# Designing an antibody Fv against a Caerostris darwini protein

The target is an endonuclease/exonuclease/phosphatase domain-containing protein from the spider Caerostris darwini, possibly just one domain of it.

Target sequence: MAQLNNTIKNHNLDFISLNEPYLFDNSIINIPLNCTIVAAQPSPKAAIVIKSNLNSQHVFSNEELVIIMSEFNLQHHLIVSIYCPPSHNMDDNLDILKNYILKYNNLPCIILGDLNAKSRVWGRRDLDERGSKVLSFCHLMDLNIENTPDMPPTYSSSRGDSWIDLVITRNIEQNFSLTVSDEITNSDHNMLFVQYSPPGTNATANNSLNQNY

The binder is an antibody Fv, made of heavy-chain (HC) and light-chain (LC) variable domains. Numbering runs sequentially along each chain, and residues without an HC or LC label belong to the target.

Starting design: VH: EVQLQESGPSLVKPSQTLSLTCSVTGDSIGLYVISWIRKFPGNKLEYMGYILNSGNTDYHPSLKSRISITRDTSKNQHYLQLSSVTTEDTATYYCANVLYEYWGEGTLVTVSA VL: DIVLTQSPATLSVTPGDSVSLSCRASQSVRRSLHWYQQKSHESPRLLIKYASTLESGIPSRFSGSGSGTDFTLSINSVETEDFGMYFCQQSSISPETFGGGTKLEIK

Backbone model:
Amino acid sequence: MAQLNNTIKNHNLDFISLNEPYLFDNSIINIPLNCTIVAAQPSPKAAIVIKSNLNSQHVFSNEELVIIMSEFNLQHHLIVSIYCPPSHNMDDNLDILKNYILKYNNLPCIILGDLNAKSRVWGRRDLDERGSKVLSFCHLMDLNIENTPDMPPTYSSSRGDSWIDLVITRNIEQNFSLTVSDEITNSDHNMLFVQYSPPGTNATANNSLNQNY
Amino acid sequence: EVQLQESGPSLVKPSQTLSLTCSVTGDSIGLYVISWIRKFPGNKLEYMGYILNSGNTDYHPSLKSRISITRDTSKNQHYLQLSSVTTEDTATYYCANVLYEYWGEGTLVTVSA
Amino acid sequence: DIVLTQSPATLSVTPGDSVSLSCRASQSVRRSLHWYQQKSHESPRLLIKYASTLESGIPSRFSGSGSGTDFTLSINSVETEDFGMYFCQQSSISPETFGGGTKLEIK
């Protein structure tokens, strides 16, 4: 959490998607100053950290999926943090996410997380079964995958590089950019920074994955 | 307070078109997509369909040749049309949001000569 | 179409009893199985979503369990207001389908 506080300050972040955050006694601790955290307790694997001065509303949460609605300059947005571990079937959480995207069909939507899914659409690994599910889901729900294969890997370890942390959007009509950061973290995952400029605000979202603890 | 209300004729003759309106009032943020559901005599519920904000529709396959769902976003109203009705279409018709968190009161439509 | 078979068709109980209602799907619907209550002359009311998640405002005596094809709605210590029809519904495989219902009635 100390590194997260510095990152928020240095980049003026509005909200953060966390996957596999560090837990103490099955709970997320050391919440950044002037932020609130949305996560299902106990033992969350996905969370959203958001500035306390932003209007936000809980929509849905379980261990691996967190959905909030947040208002930026009178525009409601659906913000999603999702974690799909490779050992788990992603279909249950995709079914839930589908229904909330339908419920809020007219809202801009930003989905961030480690989906452990591979495709040449967003990275340099061949399509796998999980990648096919993500592509089919995005096609069915009219979603855009913002990652491109020319970006740096989102995951690097002694076993190689992977492109498994995705930023997926719907109804984003303003300037939107995604950057995979090379800043040093305590994780094998790189941070993903999103800049999005809805009318009257600059909104920045990223996926900061701290999987070590 | 969110309210959904069905309206339309309670009696329709065979071979005519059944037409219903669902009016949505209150906080509409989670009510952009409205589903139509009907309950037959004998307590059998059947999903009928919905329309997305894009205009794309989802219809139950058994109804696809006879059903039309449209909406007017300025009035926050959704419209159901079911053509070529028979006595087997006699049911209570409901509208609900797509997650079925909010339901209308339902309206009984009887199809008889 | 996915067939949801609810059993028993009718369950007669005394207030204070605990009961379980069954919903069986003709093929896996994963966890996208939901439970509704409908009292006489009322609209359906969502109780449980995604097999086990209690809807806001629903008493904690209601609970749900199951995944795949076999699902259970449990009511711990039935109250007089709980009598009525109970329906399951799946949203995993298009088209969405409902079960035939279980009537919970006073003995």

The site centres on a helix running from acidic D91, D92 and D95 through I96, N99 and Y100 to L102 and K103. A loop carrying Y104, N105 and N106 follows, and strands lie alongside. The LC covers the acidic end, and the HC covers the far end and the loop.

None of these binders has been made or tested; all structures and outcomes are computed.

## Trial 1: HC L52Y, HC L99E, LC S32K

HC L52 grazes L102 and N105, HC L99 rests against N99, Y100 and K103, and LC S32 hydrogen-bonds to D95. Scoring these replacements suggests far poorer binding than the starting design. No reliable pose emerges. Burying a charge at HC 99 may be costly, but the three effects cannot be separated.

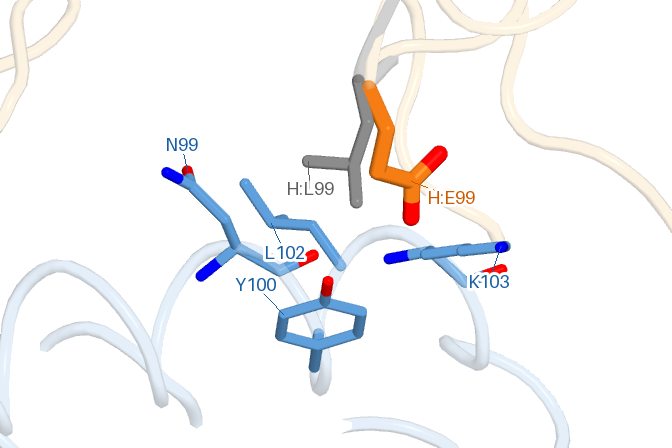
HC L99E laid onto the earlier pose near N99, Y100, L102 and K103, with the old side chain gray, the new one orange and target residues blue. In every panel, a dashed line is a polar contact in that particular model; the text counts only contacts that most of the models share.

## Trial 2: HC V33P, LC S32N, LC E55D

HC V33 lies against N105, LC S32 bonds to D95, and LC E55 has no lasting target contact. Predicted affinity stands far below that of the best design so far. The placement is uncertain. Proline removes a backbone NH and restricts the loop, which could contribute.

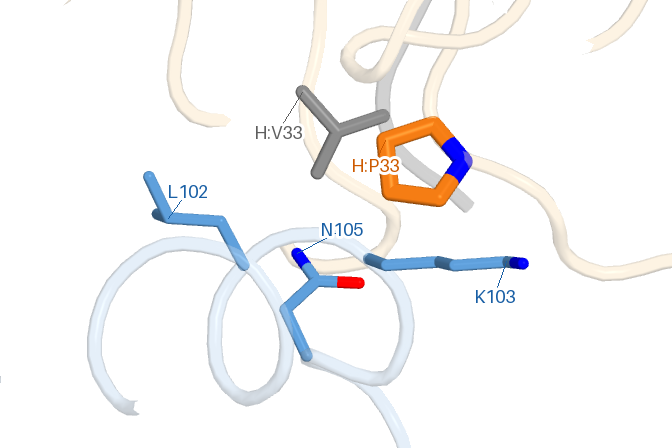
HC V33P with L102, K103 and N105.

## Trial 3: HC N53D, HC E101D, LC S32Y

HC N53 hydrogen-bonds through its backbone to N105, HC E101 forms a salt bridge with K103, and LC S32 bonds to D95. This variant is predicted to bind much more loosely, with no dependable pose. The shorter aspartate might not reach K103, and tyrosine might crowd D95.

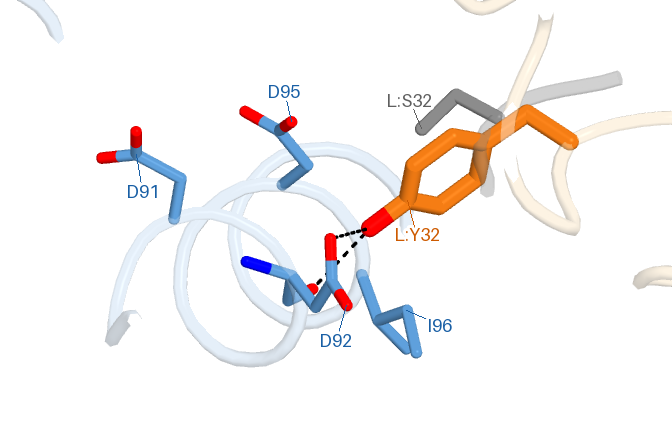
LC S32Y with D91, D92, D95 and I96.

## Trial 4: HC Y50P, HC L52F, HC L99M

HC Y50 and HC L52 brush L102, the latter also N105, while HC L99 meets N99, Y100 and K103. Should these replacements be made, recognition is expected to deteriorate sharply. The complex cannot be modelled with confidence. Proline may distort the strand entering CDR-H2, though its effect is not isolated.

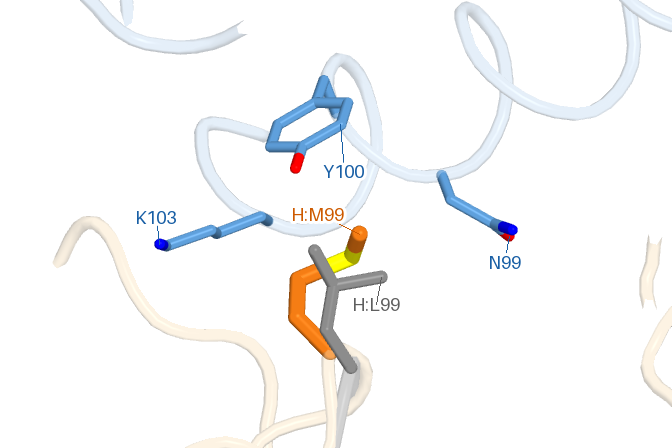
HC L99M laid onto the earlier pose beside N99, Y100 and K103.

## Trial 5: HC G30P, HC Y32G, HC N53Y

HC G30 skims K103 and Y104, HC Y32 leans on N106, and the HC N53 backbone bonds to N105. For this variant, modelled association is strongly disfavored relative to the best design so far. Without a trustworthy pose, contacts offer no explanation.

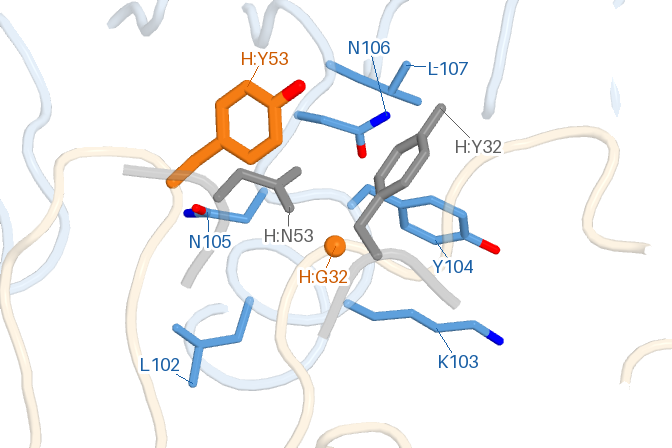
HC Y32G and HC N53Y beside the target stretch from L102 to L107.

## Trial 6: HC N97E, LC R30A, LC Y50L

HC N97 grazes K103. LC R30 touches D91 and salt-bridges D95, while LC Y50 covers I96 and hydrogen-bonds to N99. Scoring suggests much poorer binding, and the pose is unresolved. Alanine and leucine cannot make those polar bonds, a plausible part of the cost.

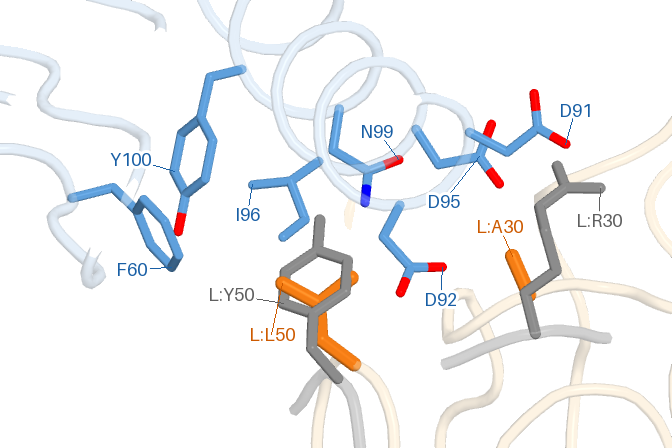
LC Y50L and LC R30A with F60, D91, D95, I96 and N99.

## Trial 7: HC Y32T, HC V33I, HC L99F

HC Y32 contacts N106, HC V33 contacts N105, and HC L99 sits against N99, Y100 and K103. Predicted affinity stands below that of the best design so far.

All three positions keep their partners, HC I33 adds L102, and HC N53 engages N105 more closely. However, the hydrogen bond from LC K49 to Y100 disappears. The rigid phenylalanine ring may disturb that neighbourhood.

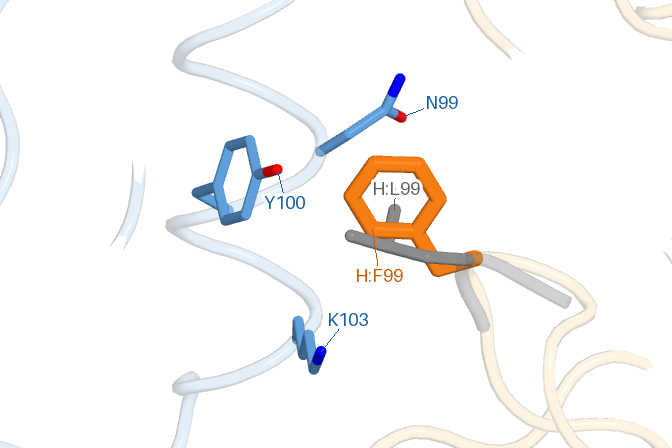
HC L99F with N99, Y100 and K103.

## Trial 8: LC R30I

LC R30 lies against D91 and pairs with D95. With isoleucine here, the Fv is predicted to bind more loosely. LC I30 touches D91 and D92, but the salt bridge is gone. A hydrocarbon side chain probably shields these carboxylates from water without offering a polar partner in return.

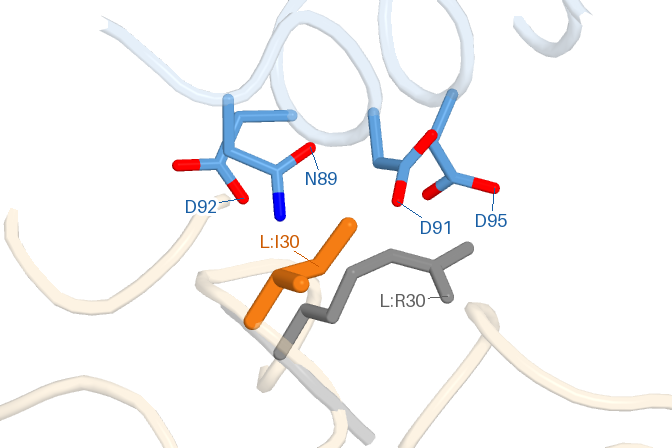
LC R30I with N89, D91, D92 and D95.

## Trial 9: HC L99M

HC L99, in CDR-H3, nestles against N99, Y100 and K103. Should it become methionine, recognition is expected to improve, and this variant becomes the best design so far.

The partners are unchanged, so contacts alone do not explain the gain. A flexible, unbranched chain may fit the helix surface better. The same replacement appeared in trial 4, where its companions presumably masked the benefit.

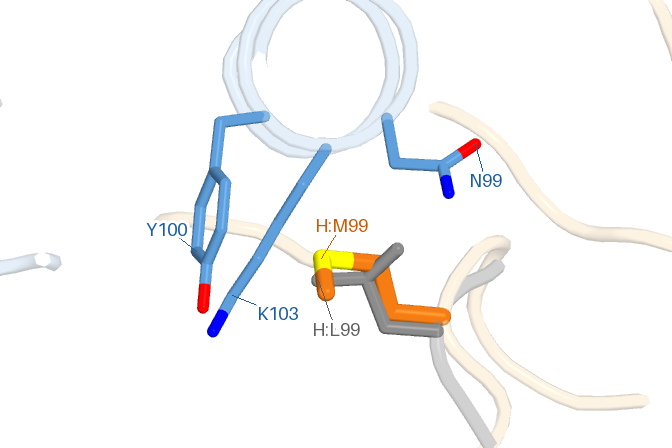
HC L99M with N99, Y100 and K103.

## Trial 10: HC L52T, LC R30S, LC R31Y

HC L52 brushes L102 and N105, LC R30 meets D91 and D95, and LC R31 touches D92. Modelled association is about on par with the best design so far, which is retained.

HC T52 remains marginal, LC Y31 makes no stable contact, and LC S30 hydrogen-bonds to D92. That bond may partly offset the lost salt bridge, as isoleucine could not.

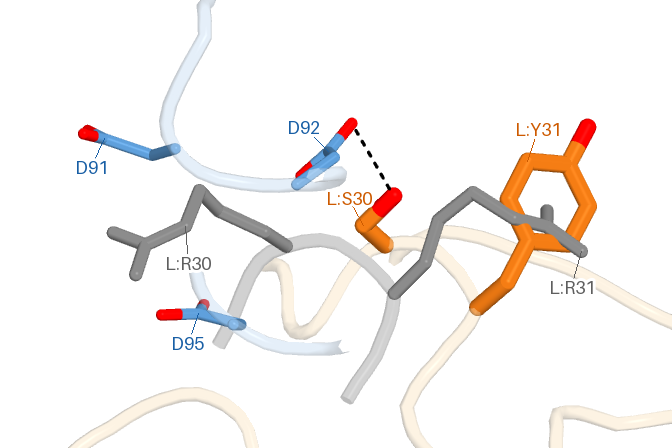
LC R30S and LC R31Y with D91, D92 and D95.

## Trial 11: HC I29H, HC L52A, HC N97D

HC I29 sits against M69, H76 and Y104. HC L52 is just within reach of L102 and N105, as HC N97 is of K103. Scoring suggests far poorer binding, with no reliable pose. Polar histidine may suit the largely nonpolar patch badly, though the other replacements could matter too.

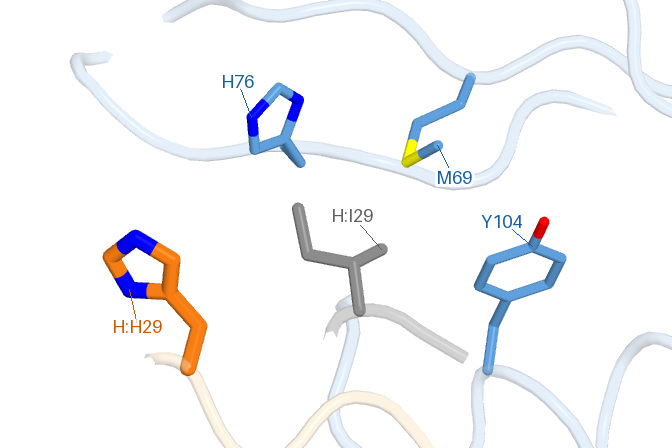
HC I29H laid onto the earlier pose near M69, H76 and Y104.

## Trial 12: HC G30P, HC L52S, LC S91D

All three old contacts are faint: HC G30 with K103 and Y104, HC L52 with L102 and N105, and LC S91 with N99. Predicted affinity stands above that of the best design so far, and all three replacements are carried forward.

HC P30 rests on Y104, LC D91 hydrogen-bonds to N99, and HC S52 only skims L102. HC L31 gains N106, while HC I29, Y32 and V33 lose Y104, N106 and N105 respectively. Proline may stiffen the loop, and aspartate is a good acceptor for asparagine's amide, but credit cannot be divided.

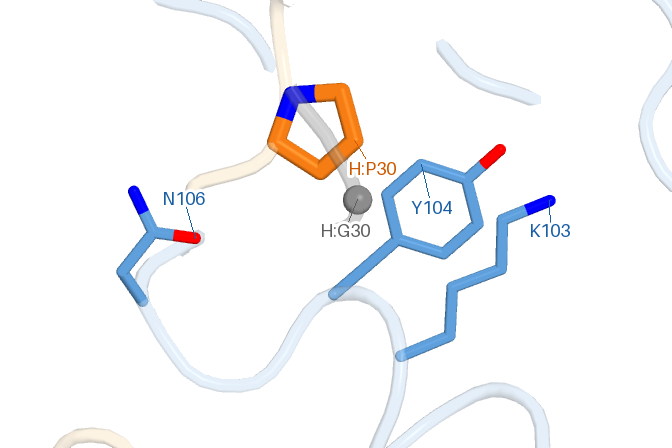
HC G30P with K103, Y104 and N106.

## Trial 13: HC I29V, HC N97L, LC R31D

HC I29 now contacts M69 and H76, HC N97 grazes K103, and LC R31 touches D92. This variant is predicted to bind much more loosely, and its placement is uncertain. Aspartate may be repelled by D92, and valine may underfill the space beside M69.

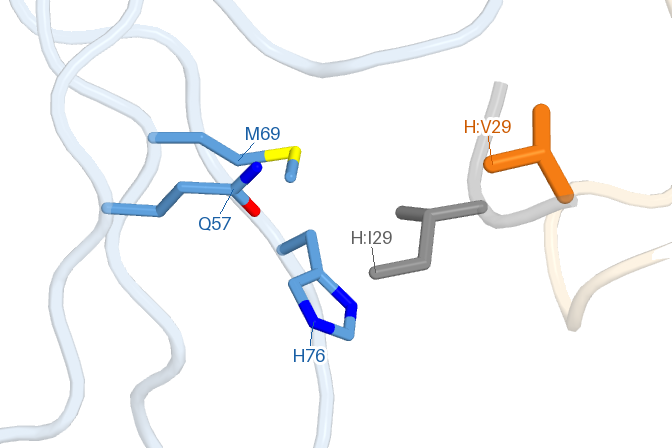
HC I29V laid onto the earlier pose near Q57, M69 and H76.

## Trial 14: HC Y32G, HC N53Y, LC T53I

HC Y32 now lacks a stable contact, HC N53 lies against N105, and LC T53 brushes F60. Should these replacements be made, recognition is expected to improve, so all three join the best design so far.

HC G32 and HC V33 form backbone-to-backbone hydrogen bonds with K103 and L102 respectively, and HC V33 also presses against L102 and N105. HC Y53 covers N105 and N106, its backbone bonding to N105, and LC I53 gives F60 a nonpolar partner. HC P30 and L31 lose their contacts with Y104 and N106.

Glycine may let the two backbones approach. All of trial 5's replacements are now present, so their effect appears to depend on the surrounding sequence.

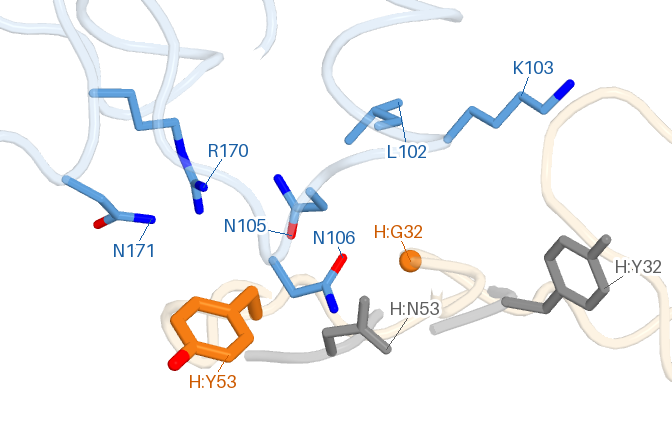
HC N53Y and HC Y32G with L102, K103, N105, N106 and R170.

## Trial 15: LC E96Y

LC E96, in CDR-L3, has no persistent target contact. For the binder carrying tyrosine, modelled association is disfavored relative to the best design so far. The ring only grazes K98, and the backbone bond between HC V33 and L102 is lost. Added bulk may nudge the neighbouring HC loop out of place.

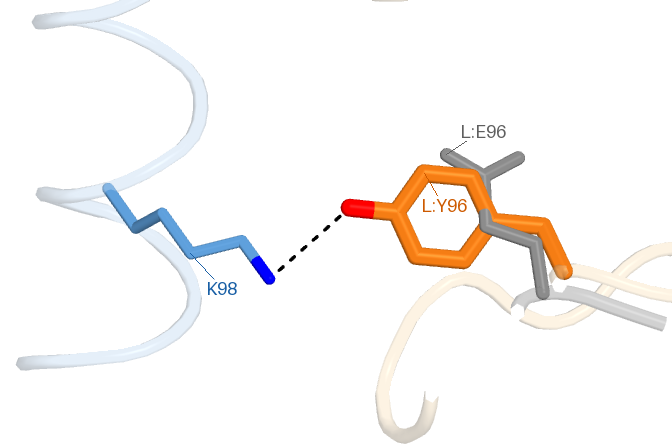
LC E96Y with K98.

## Trial 16: HC S54D

HC S54 lightly touches N105, D142 and R170. Scoring the replacement suggests far poorer binding.

HC D54 contacts and hydrogen-bonds to N106, but the pose shifts. HC L31 displaces HC I29 at M69, and LC R30 and LC Y50 gain packing with D95 and F60. Both backbone bonds to L102 and K103 break. Repulsion from D142 may drive the shift, despite the nearby positive R170.

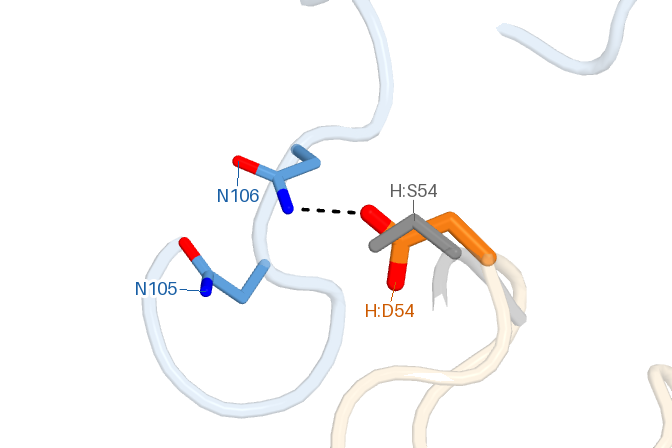
HC S54D with N105 and N106, the old binder laid onto the new pose.

## The final design and what the target favors

The best design overall comes from trial 14. It carries HC G30P, Y32G, L52S, N53Y and L99M, with LC T53I and S91D. It is predicted to bind far better than the start, and its interface is modelled with confidence.

Final design: VH: EVQLQESGPSLVKPSQTLSLTCSVTGDSIPLGVISWIRKFPGNKLEYMGYISYSGNTDYHPSLKSRISITRDTSKNQHYLQLSSVTTEDTATYYCANVMYEYWGEGTLVTVSA VL: DIVLTQSPATLSVTPGDSVSLSCRASQSVRRSLHWYQQKSHESPRLLIKYASILESGIPSRFSGSGSGTDFTLSINSVETEDFGMYFCQQDSISPETFGGGTKLEIK

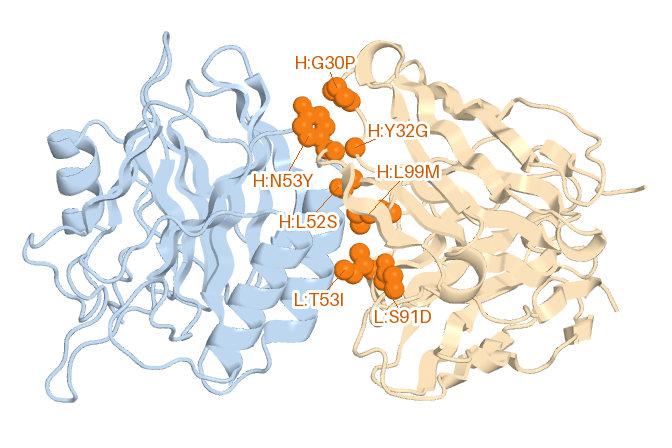
The final complex, with the target pale blue, the binder pale orange and side chains that differ from the start as orange spheres.

At the acidic end of the helix, the predictions favor positive or small polar side chains: LC R30 and S32 for D95, and LC R31 beside D92. The middle suits hydrogen-bonding partners, with LC Y50 and D91 for N99 and LC K49 for Y100. Around K103 they favor flexible HC M99, nonpolar HC V98 and the charge of HC E101.

At the far end, they favor HC G32 and V33 pairing with the target backbone, HC Y50 against L102, and aromatic HC Y53 over N105 and N106. Nonpolar HC I29 and LC I53 cover M69 and F60. Much of this rests on grouped replacements or unchanged residues; only HC M99 is an isolated gain.

The predictions argue against isoleucine at LC 30, tyrosine at LC 96 and aspartate at HC 54. More tentatively, they discourage enlarging LC S32, since every variant that did so fared much worse. Above all, they favor preserving the backbone bonds to L102 and K103 over adding contacts at the rim.